Q: What is the target, and where is the site?

A: It is an HPt domain-containing protein from Rhodobacterales. The site is a mostly helical surface mixing hydrophobic, polar and charged side chains. Everything here, structure or outcome, is predicted, and nothing is measured.

Q: The target sequence is: MTDYAEKVLQIRHRFLANLEQRLGGIEAEIRRVEQGAPGAAADLHLALHDLTGNAAMLGLDEMTAEARRGLAVLEGGRLEAEAGRAAALDDIRASVARLLELKK

The starting antibody Fv is: VH: EVQLVESGGGLVQPGGSLRLSCAASGFFVSDYGIHWVRQAPGKGLEWVASINLDYDITSYADSVKGRFTISADTSKNTAYLQMNSLRAEDTAVYYCARTSSPYFGLVIYLPYWGQGTLVTVSS VL: DIQMTQSPSSLSASVGDRVTITCRASQSIGDSLAWYQQKPGKAPKLLIYSARYLASGVPSRFSGSRSGTDFTLTISSLQPEDFATYYCQQAGFIGEPSTFGQGTKVEIK

Backbone model:
């Protein structure tokens, strides 16, 4: 049985190999929020929270910090009011773009 | 629309075998974690097994390890639970459930569940 | 394996009551805890993920919190549709077992 450190490195490799596709899912959730789809903001929050936690558990510190910035936009309540919602979503998109740039 | 439909439950004698199916629609099983969770009559929830094809990982509860095998067929978009050497304590409703994120899925939250299939192990 | 101990095992309450359910993990699990609601004859429904965040479509009267290894689900003003059994789940990491608490049945008084 591989030890824990070897298991984490294997998972990290698979995580990064498909990172662009994974982030495309977050872009799709952002579009659902723009379209007013029911529950879309909670789905986007869960996706960003999941990304942040996974990056942290895999030791991807720069990605964790960037994902946390995107998550903080949602936790600040900026999507709840119509005013400022578009700017909030653009901030989240900027975080996604920076995550793609961090891909090694 | 995300749906999970379990099938294959029924009455079986101790020592027998059954294969449960979890037919998925609205998503691809290759993109998510699929979990089996069971509930004995009048009892609580017990996690049984999981498969994640993206990370190529399966896992099992100690109570079923060596007797149950989880698998998936991507061409049929279906996960399976092969249950061998069944015991009376395996009597339960078996639910399949899907993880929250198609893309990240390392921490296990289960927002989608099927309606369950009853397995009864009795003489 | 990590054991999850829920308390109480059951409680009786009236509509409008504040209800608190506690779950204790046998070791540190950080915020990796979920809460589920289950009504008779139905599959569980995810209420809370990561100890405190509401799942999609869950009313704001539900909340979750953590203090060390103690986790709390609170319903601020119980509604008729909230009479159900509630389970906590140690969410786990992929490839490791996940465990549920034994459940708390909330009954009408």
């Amino acid at each position: 049985m591989t030890d824990y450190a070897e298991k984490v490195l294997q998972i990290r490799h698979r995580f990064l190999a498909n990172l662009e596709q994974r982030l495309g899912g977050i872009e799709a959730e952002i579009r659902r929020v723009e379209q007013g789809a029911p529950g879309a903001a909670a789905d986007l929050h869960l996706a960003l929270h999941d990304l942040t936690g996974n990056a942290a558990m895999l030791g991807l510190d720069e990605m964790t910090a960037e994902a946390r910035r995107g998550l903080a936009v949602l936790e600040g309540g900026r999507l709840e009011a119509e005013a400022g919602r578009a700017a909030a979503l653009d901030d989240i998109r900027a975080s996604v773009a920076r995550l793609l740039e961090l891909k090694k | 629309e995300v749906q999970l439909v379990e099938s294959g439950g029924g009455l079986v004698q101790p020592g027998g075998s059954l294969r449960l199916s979890c037919a998925a629609s609205g998503f691809f099983v290759s993109d998510y974690g699929i979990h089996w969770v069971r509930q004995a009559p009048g009892k609580g929830l017990e996690w049984v097994a999981s498969i994640n094809l993206d990370y190529d990982i399966t896992s099992y509860a100690d109570s079923v390890k060596g007797r149950f095998t989880i698998s998936a067929d991507t061409s049929k978009n279906t996960a399976y639970l092969q249950m061998n050497s069944l015991r009376a304590e395996d009597t339960a409703v078996y639910y399949c459930a899907r993880t929250s994120s198609p893309y990240f899925g390392l921490v296990i939250y289960l927002p989608y569940w099927g309606q369950g299939t009853l397995v009864t192990v009795s003489s | 394996d990590i054991q999850m101990t829920q308390s109480p095992s059951s409680l009786s309450a009236s509509v409008g009551d504040r209800v608190t359910i506690t779950c204790r993990a046998s070791q540190s699990i950080g915020d990796s805890l979920a809460w589920y609601q289950q009504k008779p004859g139905k599959a569980p429904k995810l209420l809370i993920y990561s100890a405190r965040y509401l799942a999609s479509g869950v009313p704001s009267r539900f909340s979750g919190s953590r203090s060390g290894t103690d986790f709390t689900l609170t319903i601020s003003s119980l509604q008729p549709e909230d009479f159900a059994t509630y389970y906590c789940q140690q969410a786990g990491f992929i490839g490791e077992p996940s465990t549920f608490g034994q459940g708390t049945k909330v009954e009408i008084k």

How are residues identified?

A: Numbering runs sequentially along each chain. Antibody residues are marked heavy-chain or light-chain; all others are the target's.

Q: The first step changes heavy-chain tyrosine 55 to phenylalanine and serine 101 to arginine. The tyrosine lies against Ile11, Arg14 and Phe15 and hydrogen-bonds to Arg22; the serine bonds to Asp50. What happens?

A: The pair underperforms the start in silico. Phenylalanine keeps the packing without the hydrogen bond. Arginine trades Asp50 for salt bridges to Glu29 and Asp43, but nearby Arg32 may repel it.

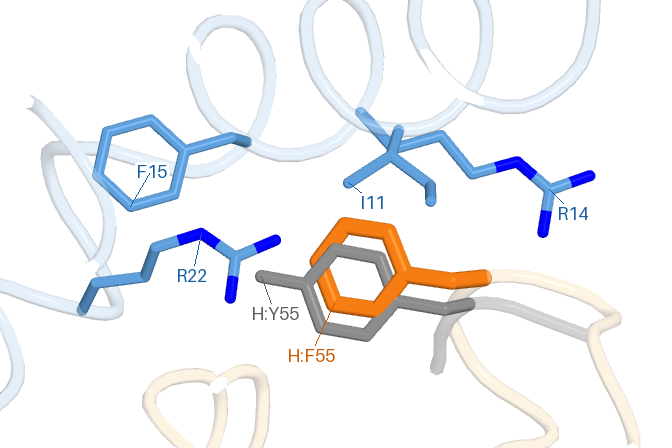
Heavy-chain tyrosine 55 to phenylalanine beside Ile11, Arg14, Phe15 and Arg22, with old side chains gray, new ones orange and target residues blue. These views use one predicted model apiece and draw its polar contacts as dashes; only those that persist from model to model count as bonds in the text.

Q: What about heavy-chain aspartate 54 to leucine, tyrosine 55 to leucine and phenylalanine 104 to tyrosine? All touch Arg22, the aspartate through a salt bridge, and the phenylalanine also meets Phe15, Ile26 and Leu51.

A: They are predicted to impair binding. No reliable pose emerges, so blaming the removed charge is only a guess.

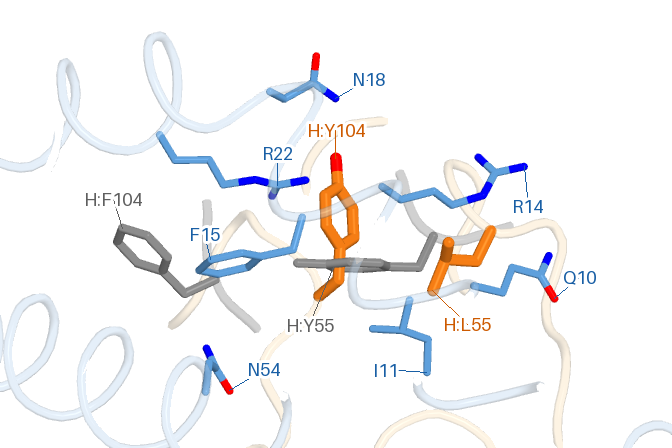
Heavy-chain phenylalanine 104 to tyrosine and tyrosine 55 to leucine, overlaid on the earlier pose near Phe15 and Arg22.

Q: And heavy-chain aspartate 54 to tyrosine with phenylalanine 104 to histidine, replacing the same salt bridge and hydrophobic contact?

A: This is computed to be strongly unfavorable. The pose is uncertain, though polar histidine may suit those hydrophobic neighbors poorly.

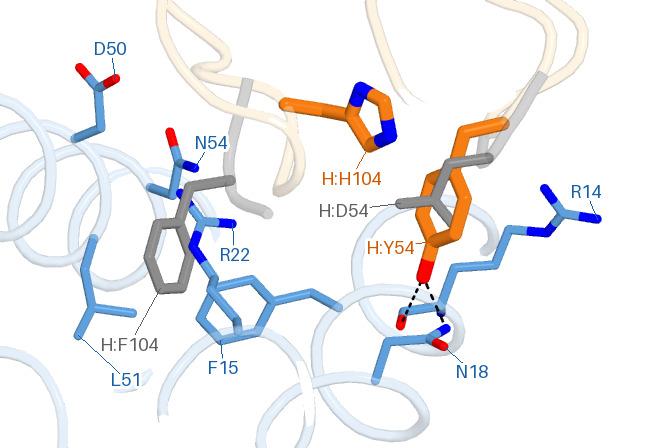
Heavy-chain phenylalanine 104 to histidine and aspartate 54 to tyrosine, with Phe15, Arg22 and Leu51.

Q: Heavy-chain Gly105 grazes Asp50 and Asn54, while light-chain Phe93 rests against Ile11 and Met57. What of that glycine to tyrosine and that phenylalanine to leucine?

A: The variant underperforms in silico. Without a dependable pose, contacts cannot say why.

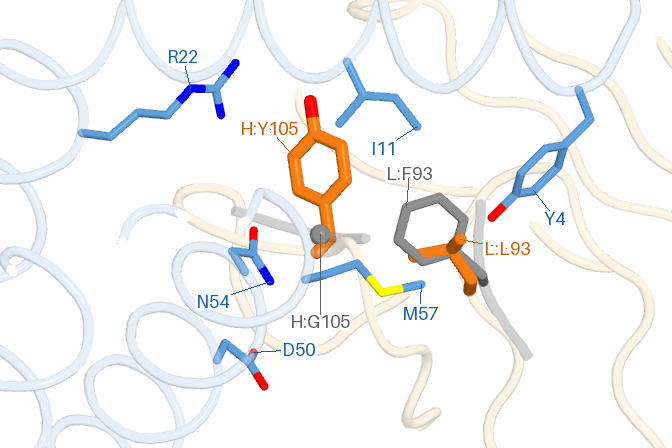
Light-chain phenylalanine 93 to leucine and heavy-chain glycine 105 to tyrosine, near Ile11, Asn54 and Met57.

Q: Suppose heavy-chain aspartate 54 to tyrosine comes with tyrosine 103 to tryptophan, whose original ring touches Arg22 and Gly25?

A: The prediction is impaired binding. The new tyrosine hydrogen-bonds to Arg14 and Asn18, but heavy-chain positions 54, 55 and 103 all lose polar links to Arg22, a plausible cost.

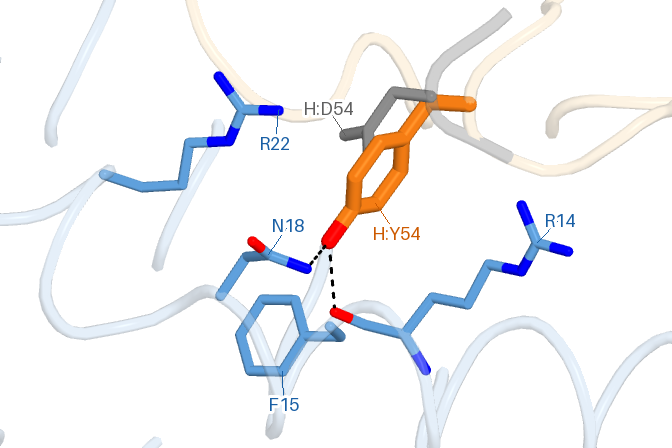
Heavy-chain aspartate 54 to tyrosine among Arg14, Phe15, Asn18 and Arg22.

Q: How about heavy-chain phenylalanine 104 to methionine and glycine 105 to lysine, in CDR-H3 by Leu51 and Asn54 respectively?

A: They are computed to be unfavorable, and the placement is unresolved. The loop may need glycine's small size or flexibility.

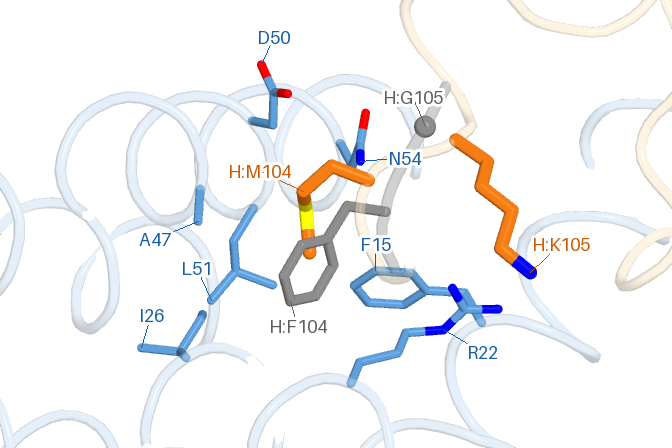
Heavy-chain phenylalanine 104 to methionine and glycine 105 to lysine, near Asp50, Leu51 and Asn54.

Q: Next come heavy-chain tyrosine 109 to valine and light-chain tyrosine 49 to valine. The former brushes Leu46; the latter, a framework residue, covers His45, Leu46 and His49.

A: Together they are predicted to be damaging. The valines, probably too short, make almost no contact, and the pose moves.

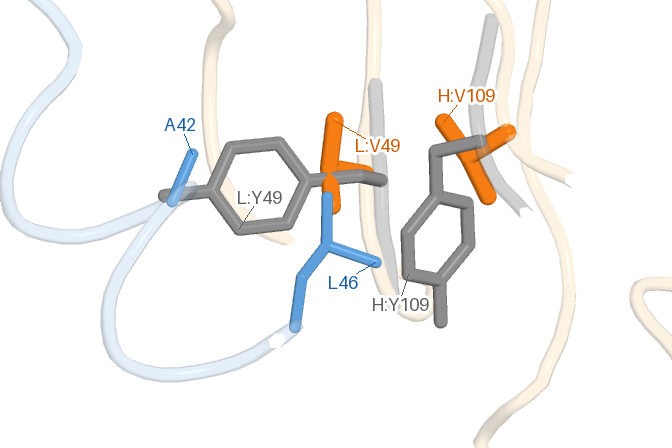
Light-chain tyrosine 49 to valine and heavy-chain tyrosine 109 to valine near Ala42 and Leu46, with the old binder superimposed on the new pose.

Q: What about heavy-chain tyrosine 55 to phenylalanine, phenylalanine 104 to leucine and valine 107 to isoleucine? The aromatics flank Phe15 and Arg22, and the valine skims Asp50, Asn54 and Met57.

A: This outperforms the start in silico and becomes the running best. Phenylalanine retains the tyrosine's packing. Leucine settles against Asp50 and Leu51, its backbone bonding to Asn54, while isoleucine reaches Gly53 and Met57. A closer fit along that helix may explain the gain, though no edit is isolated.

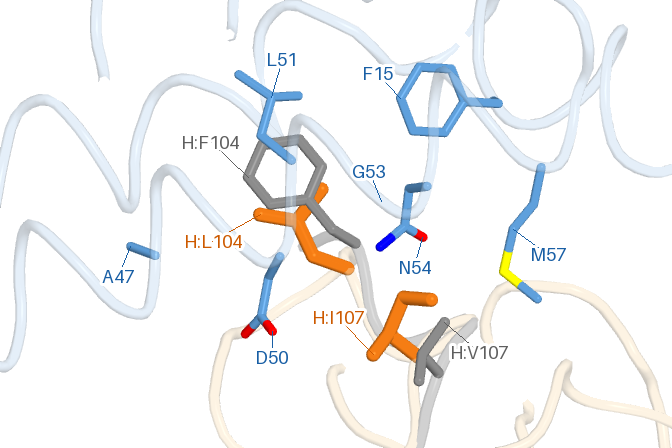
Heavy-chain phenylalanine 104 to leucine and valine 107 to isoleucine, beside Leu51, Gly53, Asn54 and Met57.

Q: On that background, what of heavy-chain glycine 105 to tyrosine, plus light-chain serine 50 to leucine and glycine 92 to proline? The serine hydrogen-bonds to His49; the glycines graze Asn54 and Met57 respectively.

A: They underperform badly in silico. Tyrosine meets Arg14, leucine loses the His49 bond, and proline makes no lasting contact. The antibody shifts, perhaps to accommodate the ring, breaking the Arg22 salt bridge.

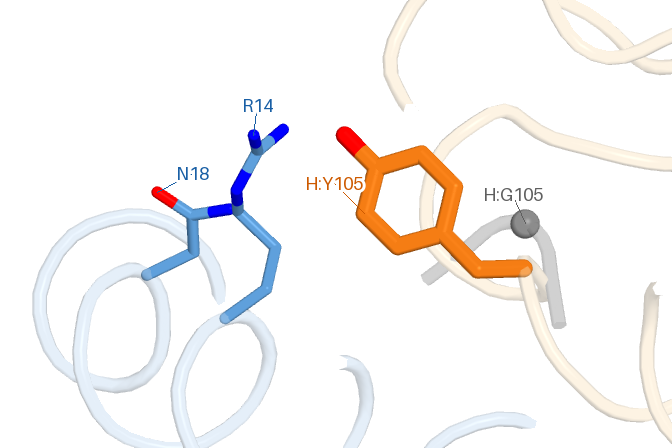
Heavy-chain glycine 105 to tyrosine near Arg14 and Asn18.

Q: Heavy-chain Ile57 touches Ile11, and light-chain Gly95 has no regular partner. What follows from that isoleucine to valine and that glycine to leucine?

A: The step is predicted to improve binding, and both edits carry forward. Valine keeps Ile11, while leucine adds contacts with Tyr4, Lys7 and Ile11. Burying this largely nonpolar surface is the likely benefit.

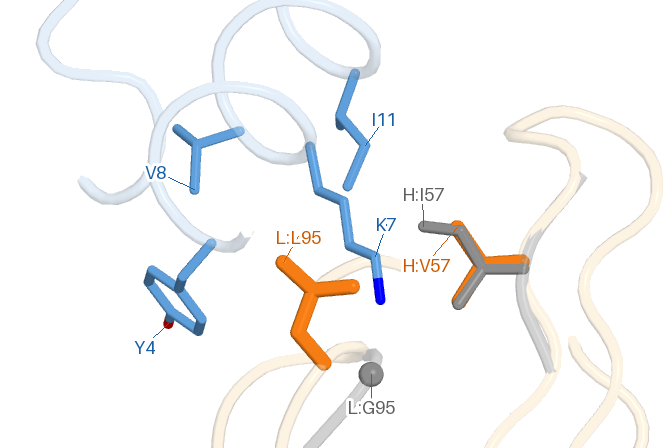
Light-chain glycine 95 to leucine and heavy-chain isoleucine 57 to valine, with Tyr4, Lys7, Val8 and Ile11.

Q: And heavy-chain glycine 105 to alanine, beside Asn54, with light-chain serine 50 to aspartate, at the His49 bond?

A: The result is computed to be unfavorable. Both positions keep their contacts, which leaves the loss unexplained.

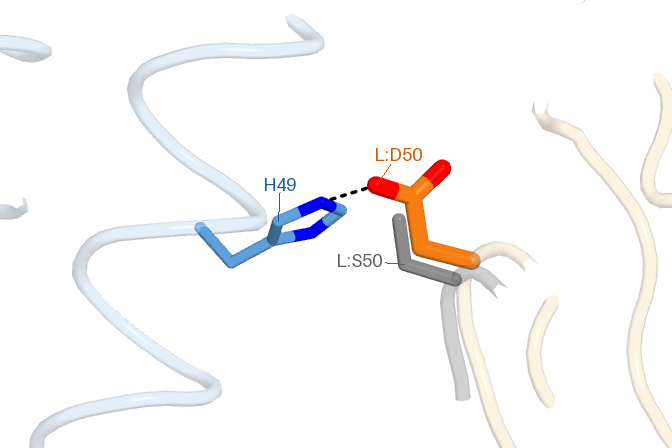
Light-chain serine 50 to aspartate beside His49.

Q: What about heavy-chain tyrosine 109 to arginine and light-chain alanine 55 to leucine? The tyrosine lightly touches Leu46, His49 and Asp50, and the alanine brushes Ala42.

A: These are predicted to be advantageous and join the running best. Arginine forms a salt bridge with Asp50, which also gains a backbone bond from heavy-chain Ser101. Leucine only skims Leu46, so charge pairing probably matters more, outweighing the loss of light-chain Tyr49's contact with His45.

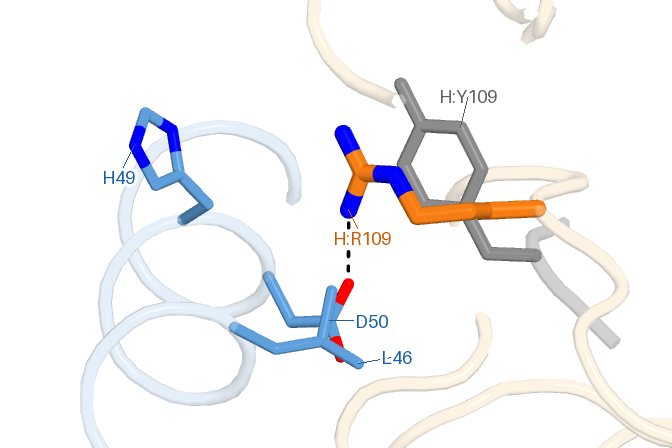
Heavy-chain tyrosine 109 to arginine with Leu46, His49 and Asp50.

Q: Consider heavy-chain phenylalanine 55 to glutamate, with light-chain serine 32 to threonine and tyrosine 49 to leucine. In order, they contact Ile11, Phe15 and Arg22; Met57, faintly; and Leu46 and His49.

A: The set is predicted to be severely damaging. Threonine meets Met57 and leucine keeps its partners, but glutamate leaves the hydrophobic patch to pair with Arg14. The pose slides and the Arg22 salt bridge breaks, suggesting the ring is an anchor.

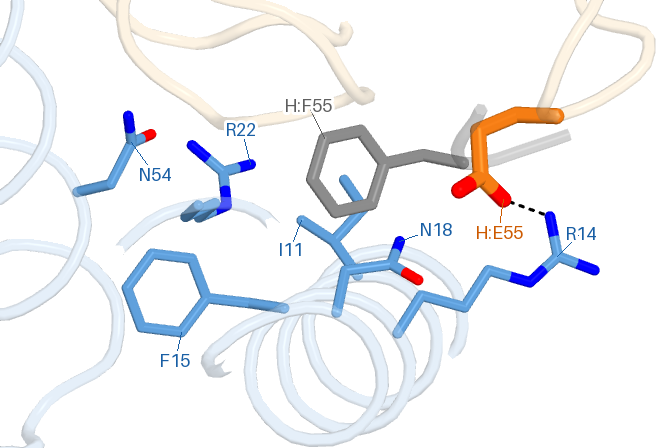
Heavy-chain phenylalanine 55 to glutamate among Ile11, Arg14, Phe15 and Arg22.

Q: What of heavy-chain aspartate 54 to arginine and leucine 106 to phenylalanine, with light-chain tyrosine 49 to aspartate? The originals engage Arg22; Ile11, Asn54 and Leu58; and Leu46 and His49.

A: Predicted binding is greatly impaired, with no trustworthy pose. Arginine facing Arg22 could be repelled, but any of the edits might contribute.

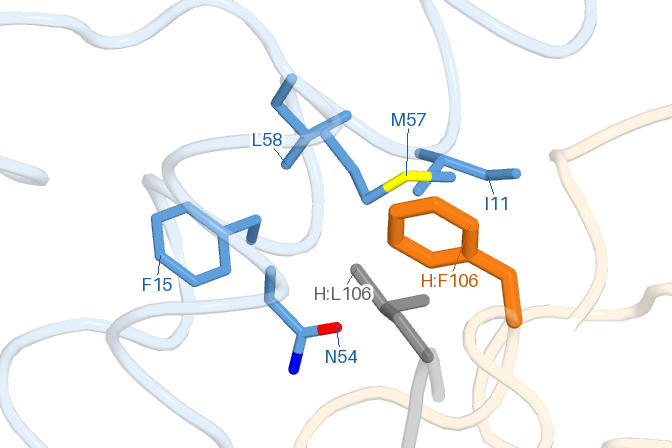
Heavy-chain leucine 106 to phenylalanine near Ile11, Asn54 and Leu58.

Q: And heavy-chain serine 101 to arginine with light-chain glutamate 96 to phenylalanine, where the originals hydrogen-bond to Asp50 and Tyr4 respectively?

A: The pair underperforms the running best in silico. Arginine pairs with Glu29 and phenylalanine leans on Tyr4, apparently too little to replace the lost hydrogen bonds.

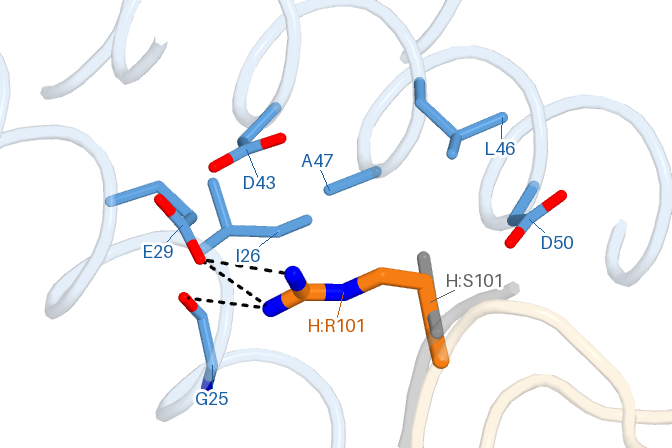
Heavy-chain serine 101 to arginine near Glu29, Ala47 and Asp50.

Q: What about heavy-chain serine 101 to aspartate, leucine 104 to methionine and glycine 105 to leucine, in the stretch along Asp50, Leu51 and Asn54?

A: This is computed to be highly unfavorable. Aspartate sits near Asp50, probably repelling it. Methionine leaves Leu51 for Arg22, and leucine finds no stable partner.

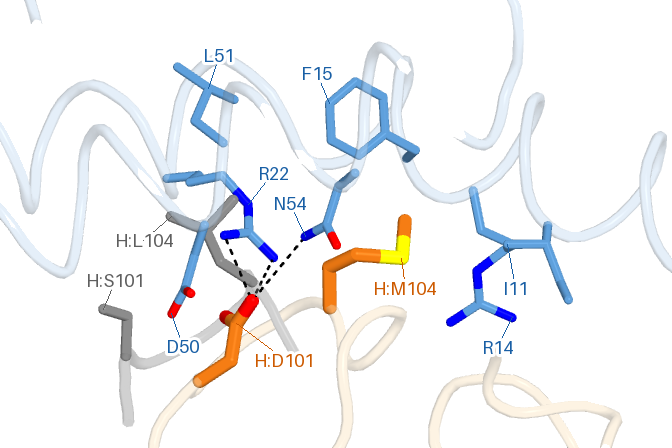
Heavy-chain leucine 104 to methionine and serine 101 to aspartate, with Arg22, Asp50 and Asn54.

Q: Which design is best overall?

A: It carries heavy-chain Phe55, Val57, Leu104, Ile107 and Arg109, with light-chain Leu55 and Leu95. It far outperforms the start in silico, with a confidently modelled interface.

Its sequence is: VH: EVQLVESGGGLVQPGGSLRLSCAASGFFVSDYGIHWVRQAPGKGLEWVASINLDFDVTSYADSVKGRFTISADTSKNTAYLQMNSLRAEDTAVYYCARTSSPYLGLIIRLPYWGQGTLVTVSS VL: DIQMTQSPSSLSASVGDRVTITCRASQSIGDSLAWYQQKPGKAPKLLIYSARYLLSGVPSRFSGSRSGTDFTLTISSLQPEDFATYYCQQAGFILEPSTFGQGTKVEIK

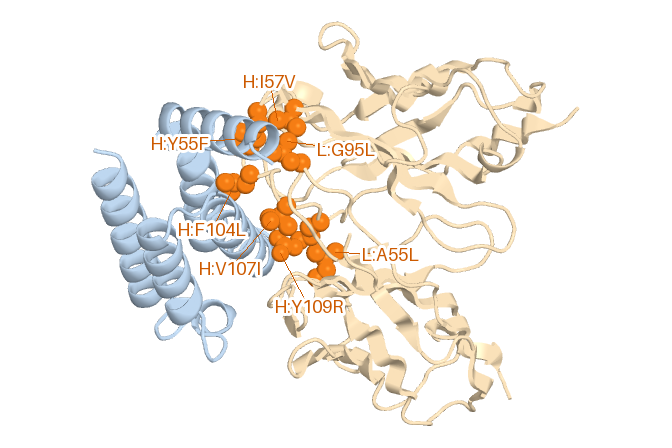
The final complex, target pale blue and binder pale orange, with side chains differing from the start as orange spheres.

Q: What does this target want from a binder?

A: The predictions favor complementary charges: heavy-chain Asp54 facing Arg22, and heavy-chain Arg109 facing Asp50, supported by small, polar heavy-chain Ser101. They favor hydrophobic cover from heavy-chain Phe55 over Ile11 and Phe15, and from aliphatic heavy-chain Leu104, Leu106 and Ile107 along Leu51 to Leu58. Light-chain Phe93 and Leu95 extend that cover toward Tyr4 and Val8, while light-chain Tyr49 and Ser50 hold His49.

They disfavor charge at heavy-chain 55 or 101, and replacing heavy-chain Asp54, heavy-chain Gly105 or light-chain Tyr49. Since every step combines edits, these single-position preferences remain inferences.